Researcher: The target is a DUF1127 domain-containing protein from Roseobacteraceae.

Target sequence: MAQALNATTQTLGFADRFAEFRKNLADRWARYRVYQETLAELSHLDDRDLLDLGMSRSQIRQVALEAAYGN

Starting nanobody, numbered sequentially rather than by an antibody scheme: QVQLVESGGGLVQAGGSLRLACIASGRTLLTSSMAWFRQAPGKEREFVAAITKLRDSTYYGESVKGRFTISRDNAKNTVYLQMNRLKPEDTAVYFCAAGVAVFTGLAEPERYAFWGQGTQVTVSS

Predicted starting complex, target first:
């Protein structure tokens, strides 16, 4: 009984770990996509548009990182 | 860091109106877009409306277009959602969200890094 449960738990544990690995990889790619899209959008704005957003061109990379990876 | 605080939720009869407010504090350069999402029990989170600081451009979900209006105040730290002609299907927790998107993905929750705790809106029939 305990050994069968342990083996079943370990089998489910491998499947759970693989699912978590895929989720973590997908989450990393999603955050990277947000960073890249934000960087591209802000980099194409002129200085007047950036001023309307309350930022300077020198802040774009930091803003893109904060948007994707947060605090 | 951005903190978002929603207010204005409550109970209203069908056909009525409510106005939600979301006050942002902290690093406001991270609030180039602000949006409202809602989630009813047992359903997926649904995009309601978004507004950007870039020319106050607005975006609406199909289910609320024509009935809801999103706006910003002059200080640009507060966003409002005016909800008119409310229906029972509008019943949900309404969440304010903030991010830096200005053109694309404004209906996608992953574009918003900061979220409020939500305010309950209940529309009785």
């Amino acid at each position: 009984m305990a050994q069968a449960l342990n083996a079943t738990t370990q089998t489910l544990g491998f499947a759970d770990r693989f699912a978590e690995f895929r989720k973590n990889l997908a989450d990393r790619w999603a955050r990277y996509r947000v960073y890249q899209e934000t960087l591209a959008e802000l980099s194409h704005l002129d200085d007047r548009d950036l001023l309307d957003l309350g930022m300077s061109r020198s802040q774009i990379r930091q803003v893109a990182l904060e948007a994707a990876y947060g605090n | 860091q951005v903190q978002l605080v929603e207010s204005g939720g409550g109970l209203v009869q069908a056909g009525g109106s409510l106005r939600l407010a979301c006050i942002a504090s902290g690093r406001t350069l991270l609030t180039s877009s602000m949006a409202w999402f809602r989630q009813a029990p047992g359903k997926e989170r649904e995009f309601v409306a978004a507004i950007t600081k870039l020319r106050d451009s607005t975006y609406y979900g199909e289910s609320v277009k024509g009935r809801f209006t999103i706006s910003r105040d002059n200080a640009k730290n507060t966003v409002y959602l005016q909800m008119n002609r409310l229906k029972p299907e509008d019943t949900a927790v309404y969440f304010c969200a903030a991010g830096v998107a200005v053109f694309t993905g404004l209906a996608e929750p992953e574009r918003y890094a900061f979220w409020g705790q939500g305010t309950q809106v209940t529309v009785s029939s």

Modeller: Every structure and binding outcome here comes from computation rather than from measurement.

Researcher: The first step is Val100Asp in the binder's CDR3, where valine rests against the target's Thr38, Val63 and Ala67. Is predicted binding lower or higher afterwards?

Modeller: Much lower, and the variant has no reliable pose. That patch is mostly nonpolar, so a carboxylate would probably shed its water without finding a positive partner. The starting design remains the running best.

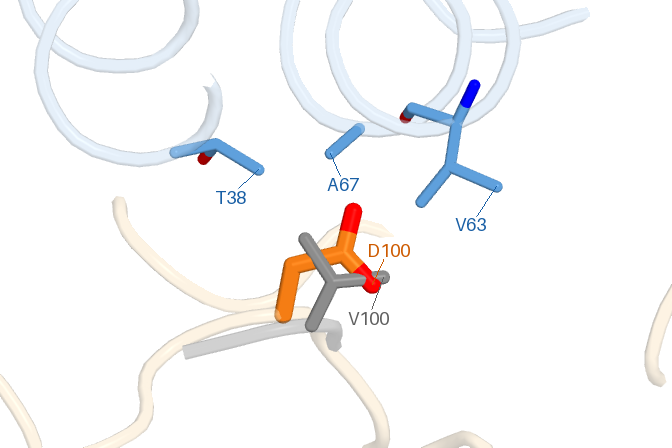
Val100Asp overlaid on the earlier pose, with the old side chain gray, the new one orange, and the target's Thr38, Val63 and Ala67 blue. Dashes in these pictures mark polar contacts in a single prediction; the text counts only contacts that most of the models share.

Researcher: Ala113 in CDR3 only grazes the target's Glu66 and Ala67. Does Ala113His improve modelled binding, or is it a liability?

Modeller: It's a predicted liability, so it is dropped. Histidine does settle against the target's Ala67, and the contacts don't explain why the design fares worse.

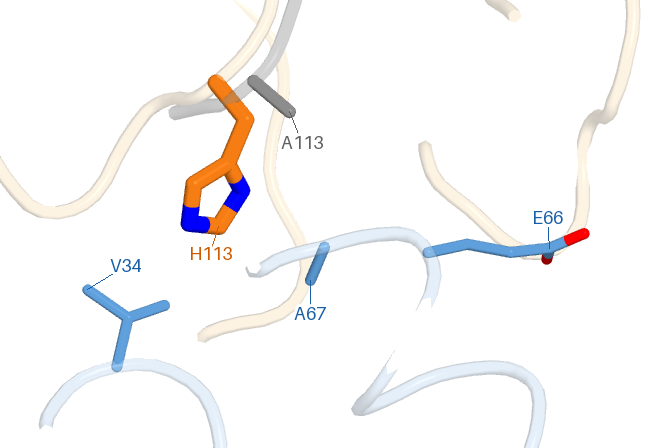
Ala113His with the target's Val34, Glu66 and Ala67.

Researcher: Next, Leu29His comes with Val100Phe. Leu29 in CDR1 lies against the target's Met55 and Val63, and Val100 against its Thr38, Val63 and Ala67. Any predicted binding penalty?

Modeller: None, and no bonus either, so the running best stays. Phe100 meets the target's Val63, Glu66 and Ala67, while His29 just brushes its Leu53 and Gly54. The binder's Arg27 and Leu30 both lose hold of target Glu66. The larger ring may compensate for a loosened CDR1.

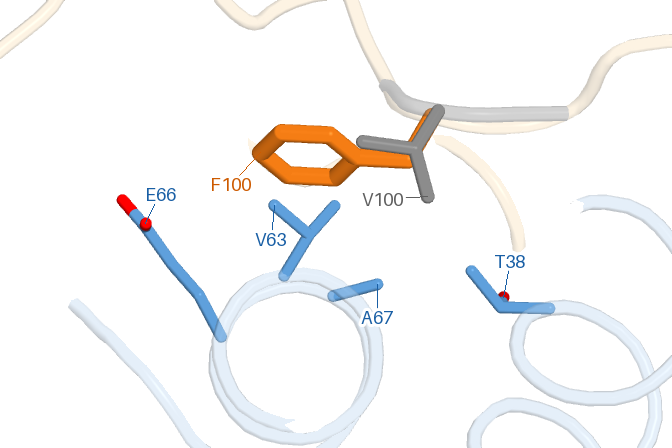
Val100Phe with the target's Thr38, Val63, Glu66 and Ala67.

Researcher: Leu30 in CDR1 touches the target's Val63 and Glu66, and Arg111 in CDR3 forms salt bridges with its Glu37 and Glu41. Is the binder improved by Leu30Val with Arg111Lys?

Modeller: It appears not; predicted binding worsens sharply, with no dependable placement. Valine has less reach than leucine, and lysine keeps the charge but lacks arginine's broad hydrogen-bonding head. Either change could be responsible.

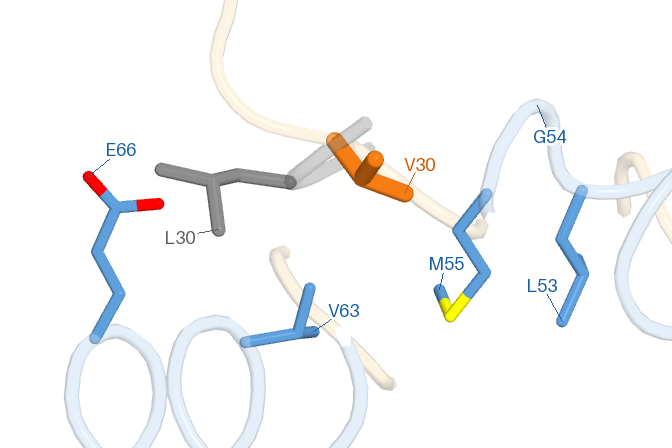
Leu30Val with the target's Met55, Val63 and Glu66.

Researcher: I need a binder predicted to be at least as good as the running best. Leu54 in CDR2 leans on the target's Asp49, and Ala101 in CDR3 skims its Glu41. Does Leu54Trp with Ala101Arg clear that bar?

Modeller: No, it falls far short in the prediction, and its pose is uncertain. Arginine near a glutamate sounds attractive, but both mutations add considerable bulk, and one or both may not fit.

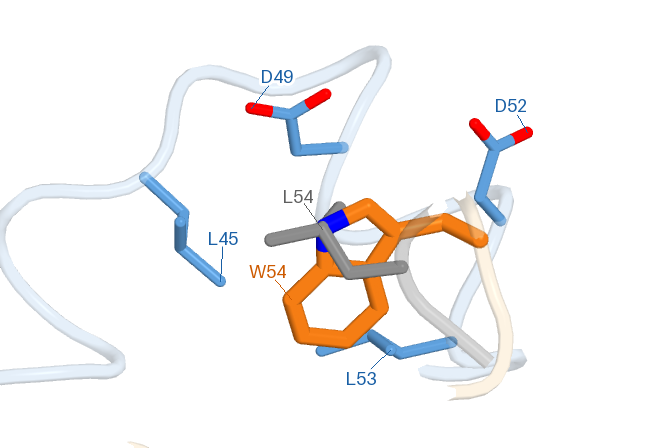
Leu54Trp overlaid on the earlier pose, with the target's Leu45, Asp49, Asp52 and Leu53.

Researcher: Now Leu29Arg with Lys53Tyr. Leu29 sits on the target's Met55 and Val63, while Lys53 in CDR2 hardly reaches the target's Asp52 and Leu53. Is computed binding lower or higher?

Modeller: Lower, with no trustworthy pose to inspect. A charged group may suit that greasy methionine and valine surface poorly, though the tyrosine's effect can't be separated out.

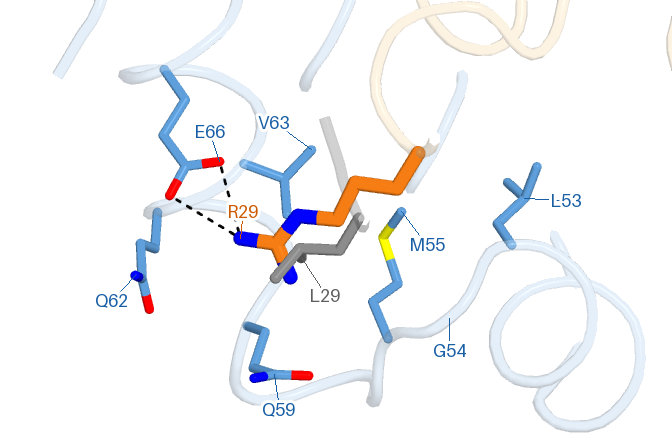
Leu29Arg with the target's Met55, Gln59, Gln62 and Val63.

Researcher: Leu30Pro replaces the CDR1 leucine that contacts the target's Val63 and Glu66. Is it an improvement or a liability?

Modeller: A liability, by the prediction. Pro30 lies against target Met55 instead, and binder Leu54 gains contact with target Leu53. However, the binder's Arg27 loses its salt bridge to Glu66, its Leu29 leaves Val63, and its Phe103 comes away from Glu41. Proline restricts the backbone, so it may reshape CDR1 and shift the whole binder.

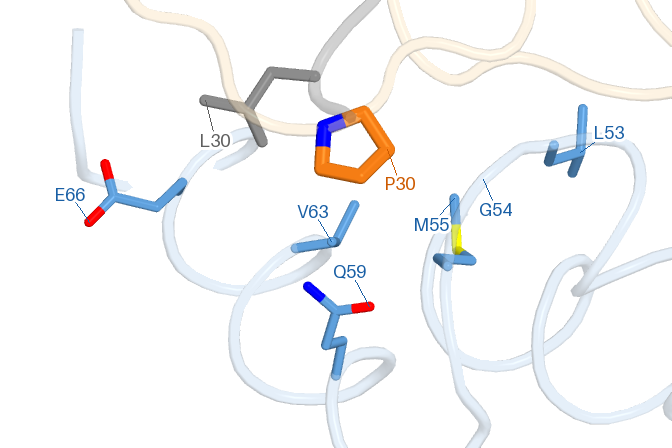
Leu30Pro with the target's Met55, Val63 and Glu66.

Researcher: Ser32 in CDR1 makes only glancing contact with the target's Leu53 and Met55. Any modelled penalty from Ser32Arg?

Modeller: Yes, predicted binding is weaker, and the complex has no convincing arrangement. Light contact needn't mean spare room, and a long charged side chain is probably awkward beside those hydrophobic residues.

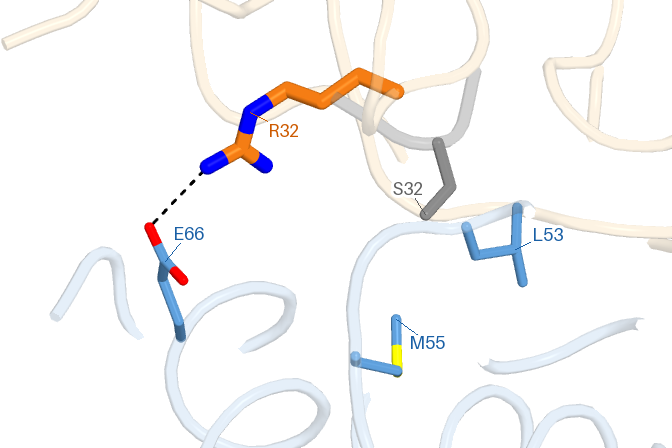
Ser32Arg with the target's Leu53, Met55 and Glu66.

Researcher: In CDR3, Phe103 presses on the target's Glu41 and Leu45, and Thr104 hydrogen-bonds to that glutamate through both backbone and side chain. Is the binder improved by Phe103Trp with Thr104Ala?

Modeller: It appears not; modelled binding is far worse and the pose is unresolved. Alanine removes a hydroxyl that can bond to the carboxylate, and tryptophan may crowd the site. Their shares of the loss are unknown.

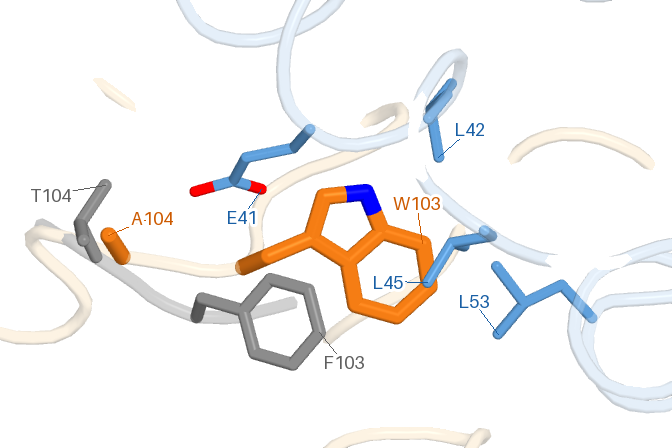
Phe103Trp and Thr104Ala overlaid on the earlier pose, with the target's Glu41, Leu42, Leu45 and Leu53.

Researcher: Take Arg111His with Ala113Leu. Arg111 pairs with the target's Glu37 and Glu41, and Ala113 grazes its Glu66 and Ala67. Does this variant at least equal the running best?

Modeller: Yes, it roughly matches it in predicted binding, but doesn't replace it. His111 hydrogen-bonds to target Glu37 and touches Val34, and Leu113 reaches target Gly70. The binder's Glu108 and Glu110 also form salt bridges with target Arg33. These new contacts plausibly offset the lost arginine bridges.

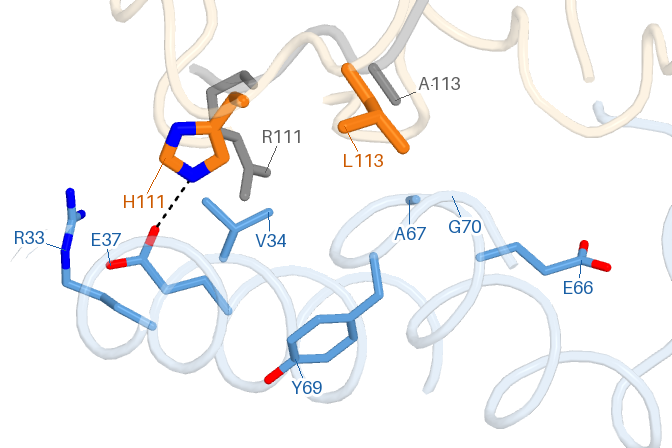
Arg111His and Ala113Leu with the target's Arg33, Val34, Glu37 and Gly70.

Researcher: Ser32Ala comes with Val100Pro. Ser32 brushes the target's Leu53 and Met55, and Val100 covers its Thr38, Val63 and Ala67. Is expected binding lower or higher?

Modeller: Lower. Ala32 only skims target Leu53, and Pro100 keeps target Thr38 and Ala67 but loses Val63. Reduced packing or a constrained CDR3 backbone could be the cause, though neither mutation is isolated.

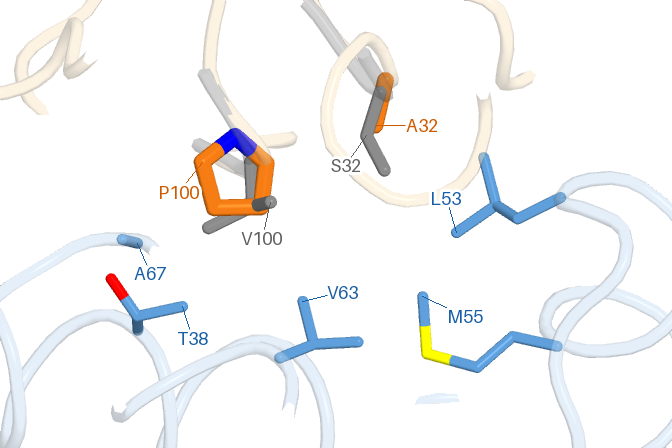
Val100Pro and Ser32Ala with the target's Thr38, Leu53, Met55, Val63 and Ala67.

Researcher: Val100Thr changes that same valine, beside the target's Thr38, Val63 and Ala67. Does it help or hurt?

Modeller: It improves predicted binding and becomes the running best. Thr100 hydrogen-bonds to target Thr38 while still resting on Val63 and Ala67. Threonine has valine's branched shape with a hydroxyl in place of one methyl, so it likely satisfies the patch's polar group without the cost of burying aspartate's charge.

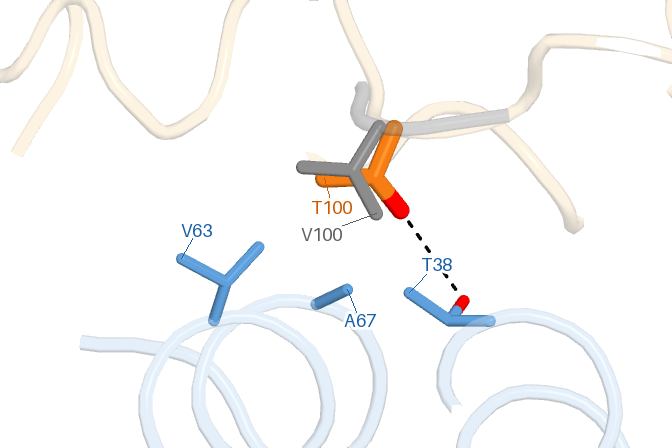
Val100Thr with the target's Thr38, Val63 and Ala67.

Researcher: With Thr100 in place, Arg111 bridges the target's Glu37 and Glu41 and hydrogen-bonds to its Thr38. Phe114 in CDR3 has no consistent target contact. Any predicted penalty from Arg111His with Phe114Gln?

Modeller: Yes, a large one, and no pose can be trusted. His111 was tolerated alongside Leu113, so that compensation may be missing here, or Phe114 may support the loop from within the binder.

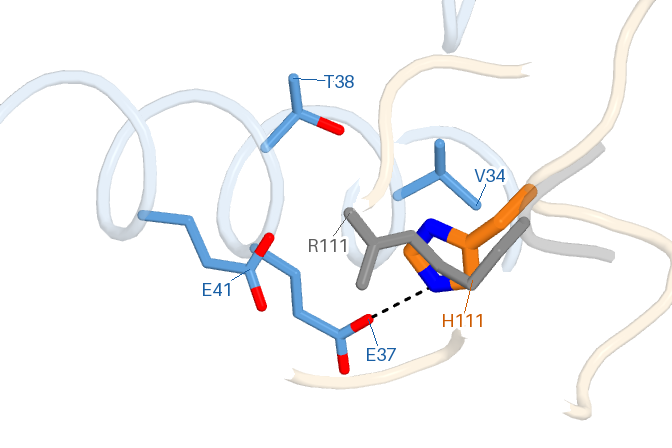
Arg111His with the target's Val34, Glu37, Thr38 and Glu41.

Researcher: Arg27 in CDR1 forms a salt bridge with the target's Glu66. Is the binder improved by Arg27Leu?

Modeller: It appears not; computed binding drops steeply, leaving the placement in doubt. Leucine can't pair with the glutamate, and presumably offers too little other contact in exchange.

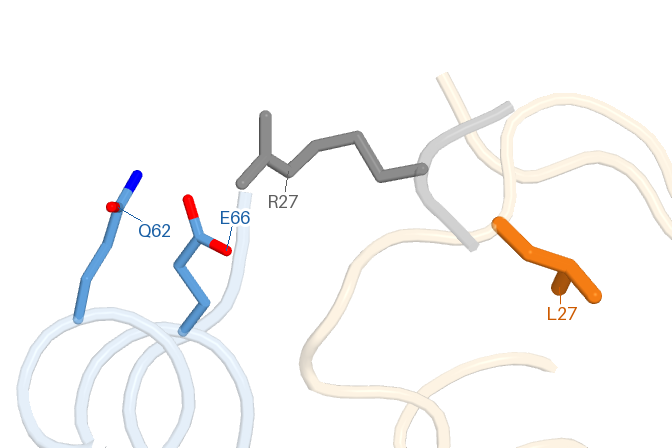
Arg27Leu overlaid on the earlier pose, with the target's Gln62 and Glu66.

Researcher: Leu29 currently touches the target's Met55, Gln59 and Val63, and Ser32 grazes its Leu53 and Met55. Does Leu29Gly with Ser32Thr reach the standard of the running best?

Modeller: No, its predicted binding falls short. Thr32 sits against target Leu53, but Gly29 merely brushes Leu53 and Gly54. The binder's Arg27 and Leu30 lose target Glu66, its Val102 loses target Leu53, and its Glu108 nears the like-charged target Glu37. Removing the leucine side chain may unseat CDR1, as the histidine variant also suggests.

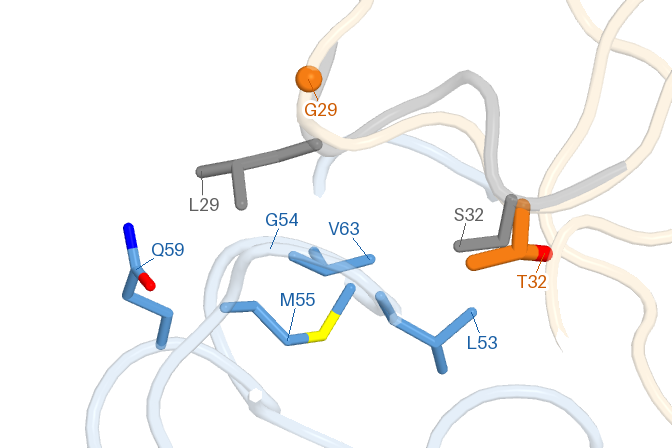
Leu29Gly and Ser32Thr with the target's Leu53, Met55, Gln59 and Val63.

Researcher: Next is Val102Leu with Thr104Ser in CDR3. Val102 lies against the target's Glu41 and Leu53. Both binder residues hydrogen-bond to Glu41 through their backbones, and Thr104 also uses its side chain. Is predicted binding lower or higher?

Modeller: Higher, so both mutations join Thr100 in the running best. The hydrogen bonds to Glu41 survive, although Leu102 lacks valine's packing. Binder Arg27 now also lies along target Glu66, Leu29 trades target Gln59 for Gly54, and Thr100 loses target Val63. The contacts don't clearly explain the gain; less branching near the backbone may let the loop settle more comfortably.

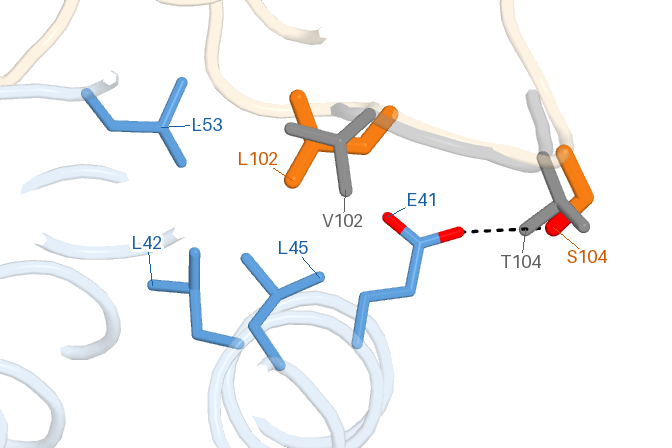
Val102Leu and Thr104Ser with the target's Glu41, Leu42, Leu45 and Leu53.

Researcher: Arg111 now has a salt bridge to the target's Glu37 and a hydrogen bond to its Thr38. Is Arg111Ile a benefit or a liability?

Modeller: A severe predicted liability. Ile111 makes no lasting contact, and Ser104 loses its backbone bond to target Glu41. The binder's Gln1, Leu30 and Leu102 pick up the target's Asn71, Ala67 and Leu53 respectively, but that isn't enough. This acidic helix face seems to need a polar partner.

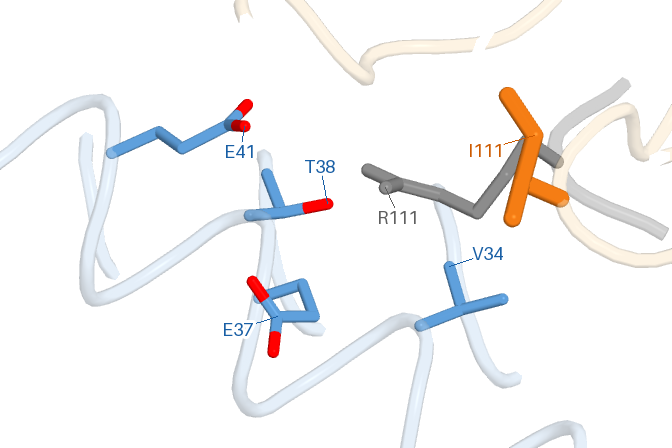
Arg111Ile with the target's Val34, Glu37, Thr38 and Glu41.

Researcher: Thr100 hydrogen-bonds to the target's Thr38 and touches its Ala67, while Leu102's backbone bonds to its Glu41. Any computed penalty from Thr100Asn with Leu102His?

Modeller: Yes, a heavy one, with no credible pose. Asparagine can hydrogen-bond but lacks threonine's methyl and shape, and histidine brings a polar ring near the target's leucines. Either could disrupt the fit.

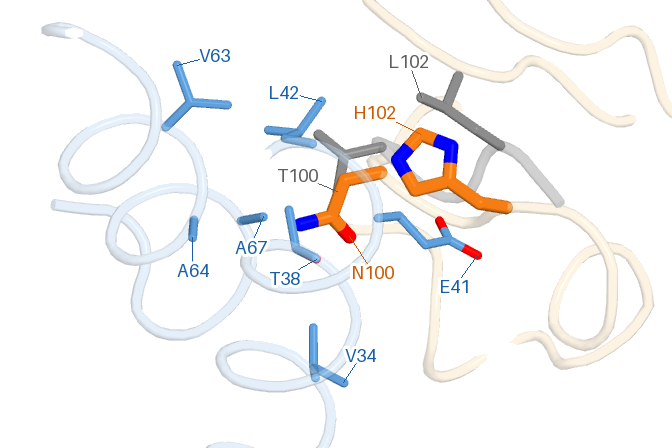
Thr100Asn and Leu102His overlaid on the earlier pose, with the target's Thr38, Glu41, Leu42 and Ala67.

Researcher: Arg27 lies along the target's Glu66 and forms a salt bridge with it, and Glu110 in CDR3 scarcely meets the target's Arg31 and Val34. Is the binder improved by Arg27Trp with Glu110Arg?

Modeller: It appears so; predicted binding rises, and both mutations are kept. Trp27 spreads over the target's Gln62, Val63 and Glu66, and its broad ring may replace the salt bridge in a way leucine can't. Arg110 pairs with target Glu37, despite sitting near the positive target Arg33. Neither mutation can take the credit alone.

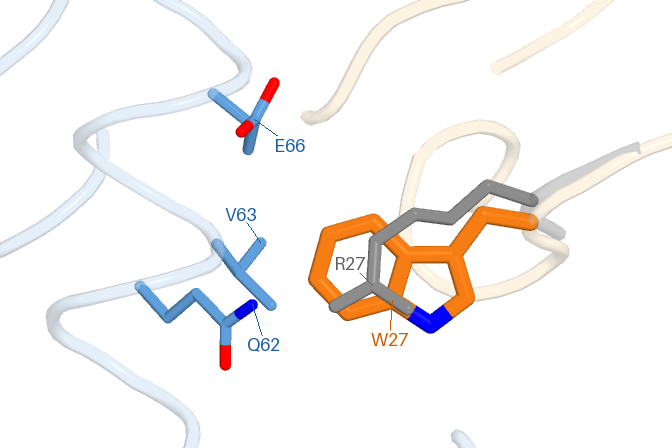
Arg27Trp with the target's Gln62, Val63 and Glu66.

Researcher: Which design is best overall?

Modeller: The one carrying Arg27Trp, Val100Thr, Val102Leu, Thr104Ser and Glu110Arg. Its predicted binding is far better than the starting design's, though the modelled interface is only moderately certain.

Final sequence: QVQLVESGGGLVQAGGSLRLACIASGWTLLTSSMAWFRQAPGKEREFVAAITKLRDSTYYGESVKGRFTISRDNAKNTVYLQMNRLKPEDTAVYFCAAGTALFSGLAEPRRYAFWGQGTQVTVSS

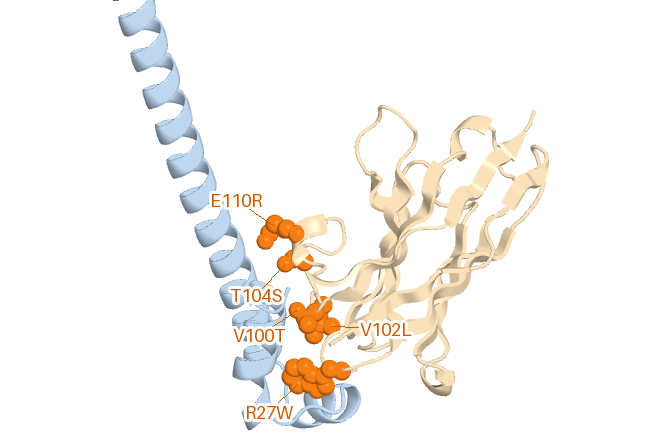
The whole final complex, with the target pale blue, the binder pale orange, and side chains that differ from the start as orange spheres.

Researcher: What does this target want from a binder?

Modeller: The predictions favor polar partners for the target helix bearing Glu37, Thr38 and Glu41. Binder Arg111 engages all three, and Arg110 adds a bridge to Glu37. The backbone of binder residues 102 to 104 holds Glu41, with leucine, phenylalanine and a small hydroxyl side chain in those positions, and Phe103 also covers target Leu45. At binder position 100, threonine is favored, bonding to target Thr38 while touching Ala67.

Around the target's Met55, Val63 and Glu66, the predictions favor hydrophobic packing from the binder's Leu29 and Leu30, with either arginine or, alongside Arg110, tryptophan at position 27. In CDR2, Leu54 and Arg55 meet target Asp49 by packing and a salt bridge, though neither is tested alone.

The single mutations argue against aspartate at binder position 100, arginine at 32, proline at 30, leucine at 27, isoleucine at 111 and histidine at 113. Less certainly, the paired ones caution against extra bulk at 54, 101 and 103, and against removing the hydroxyl at 104.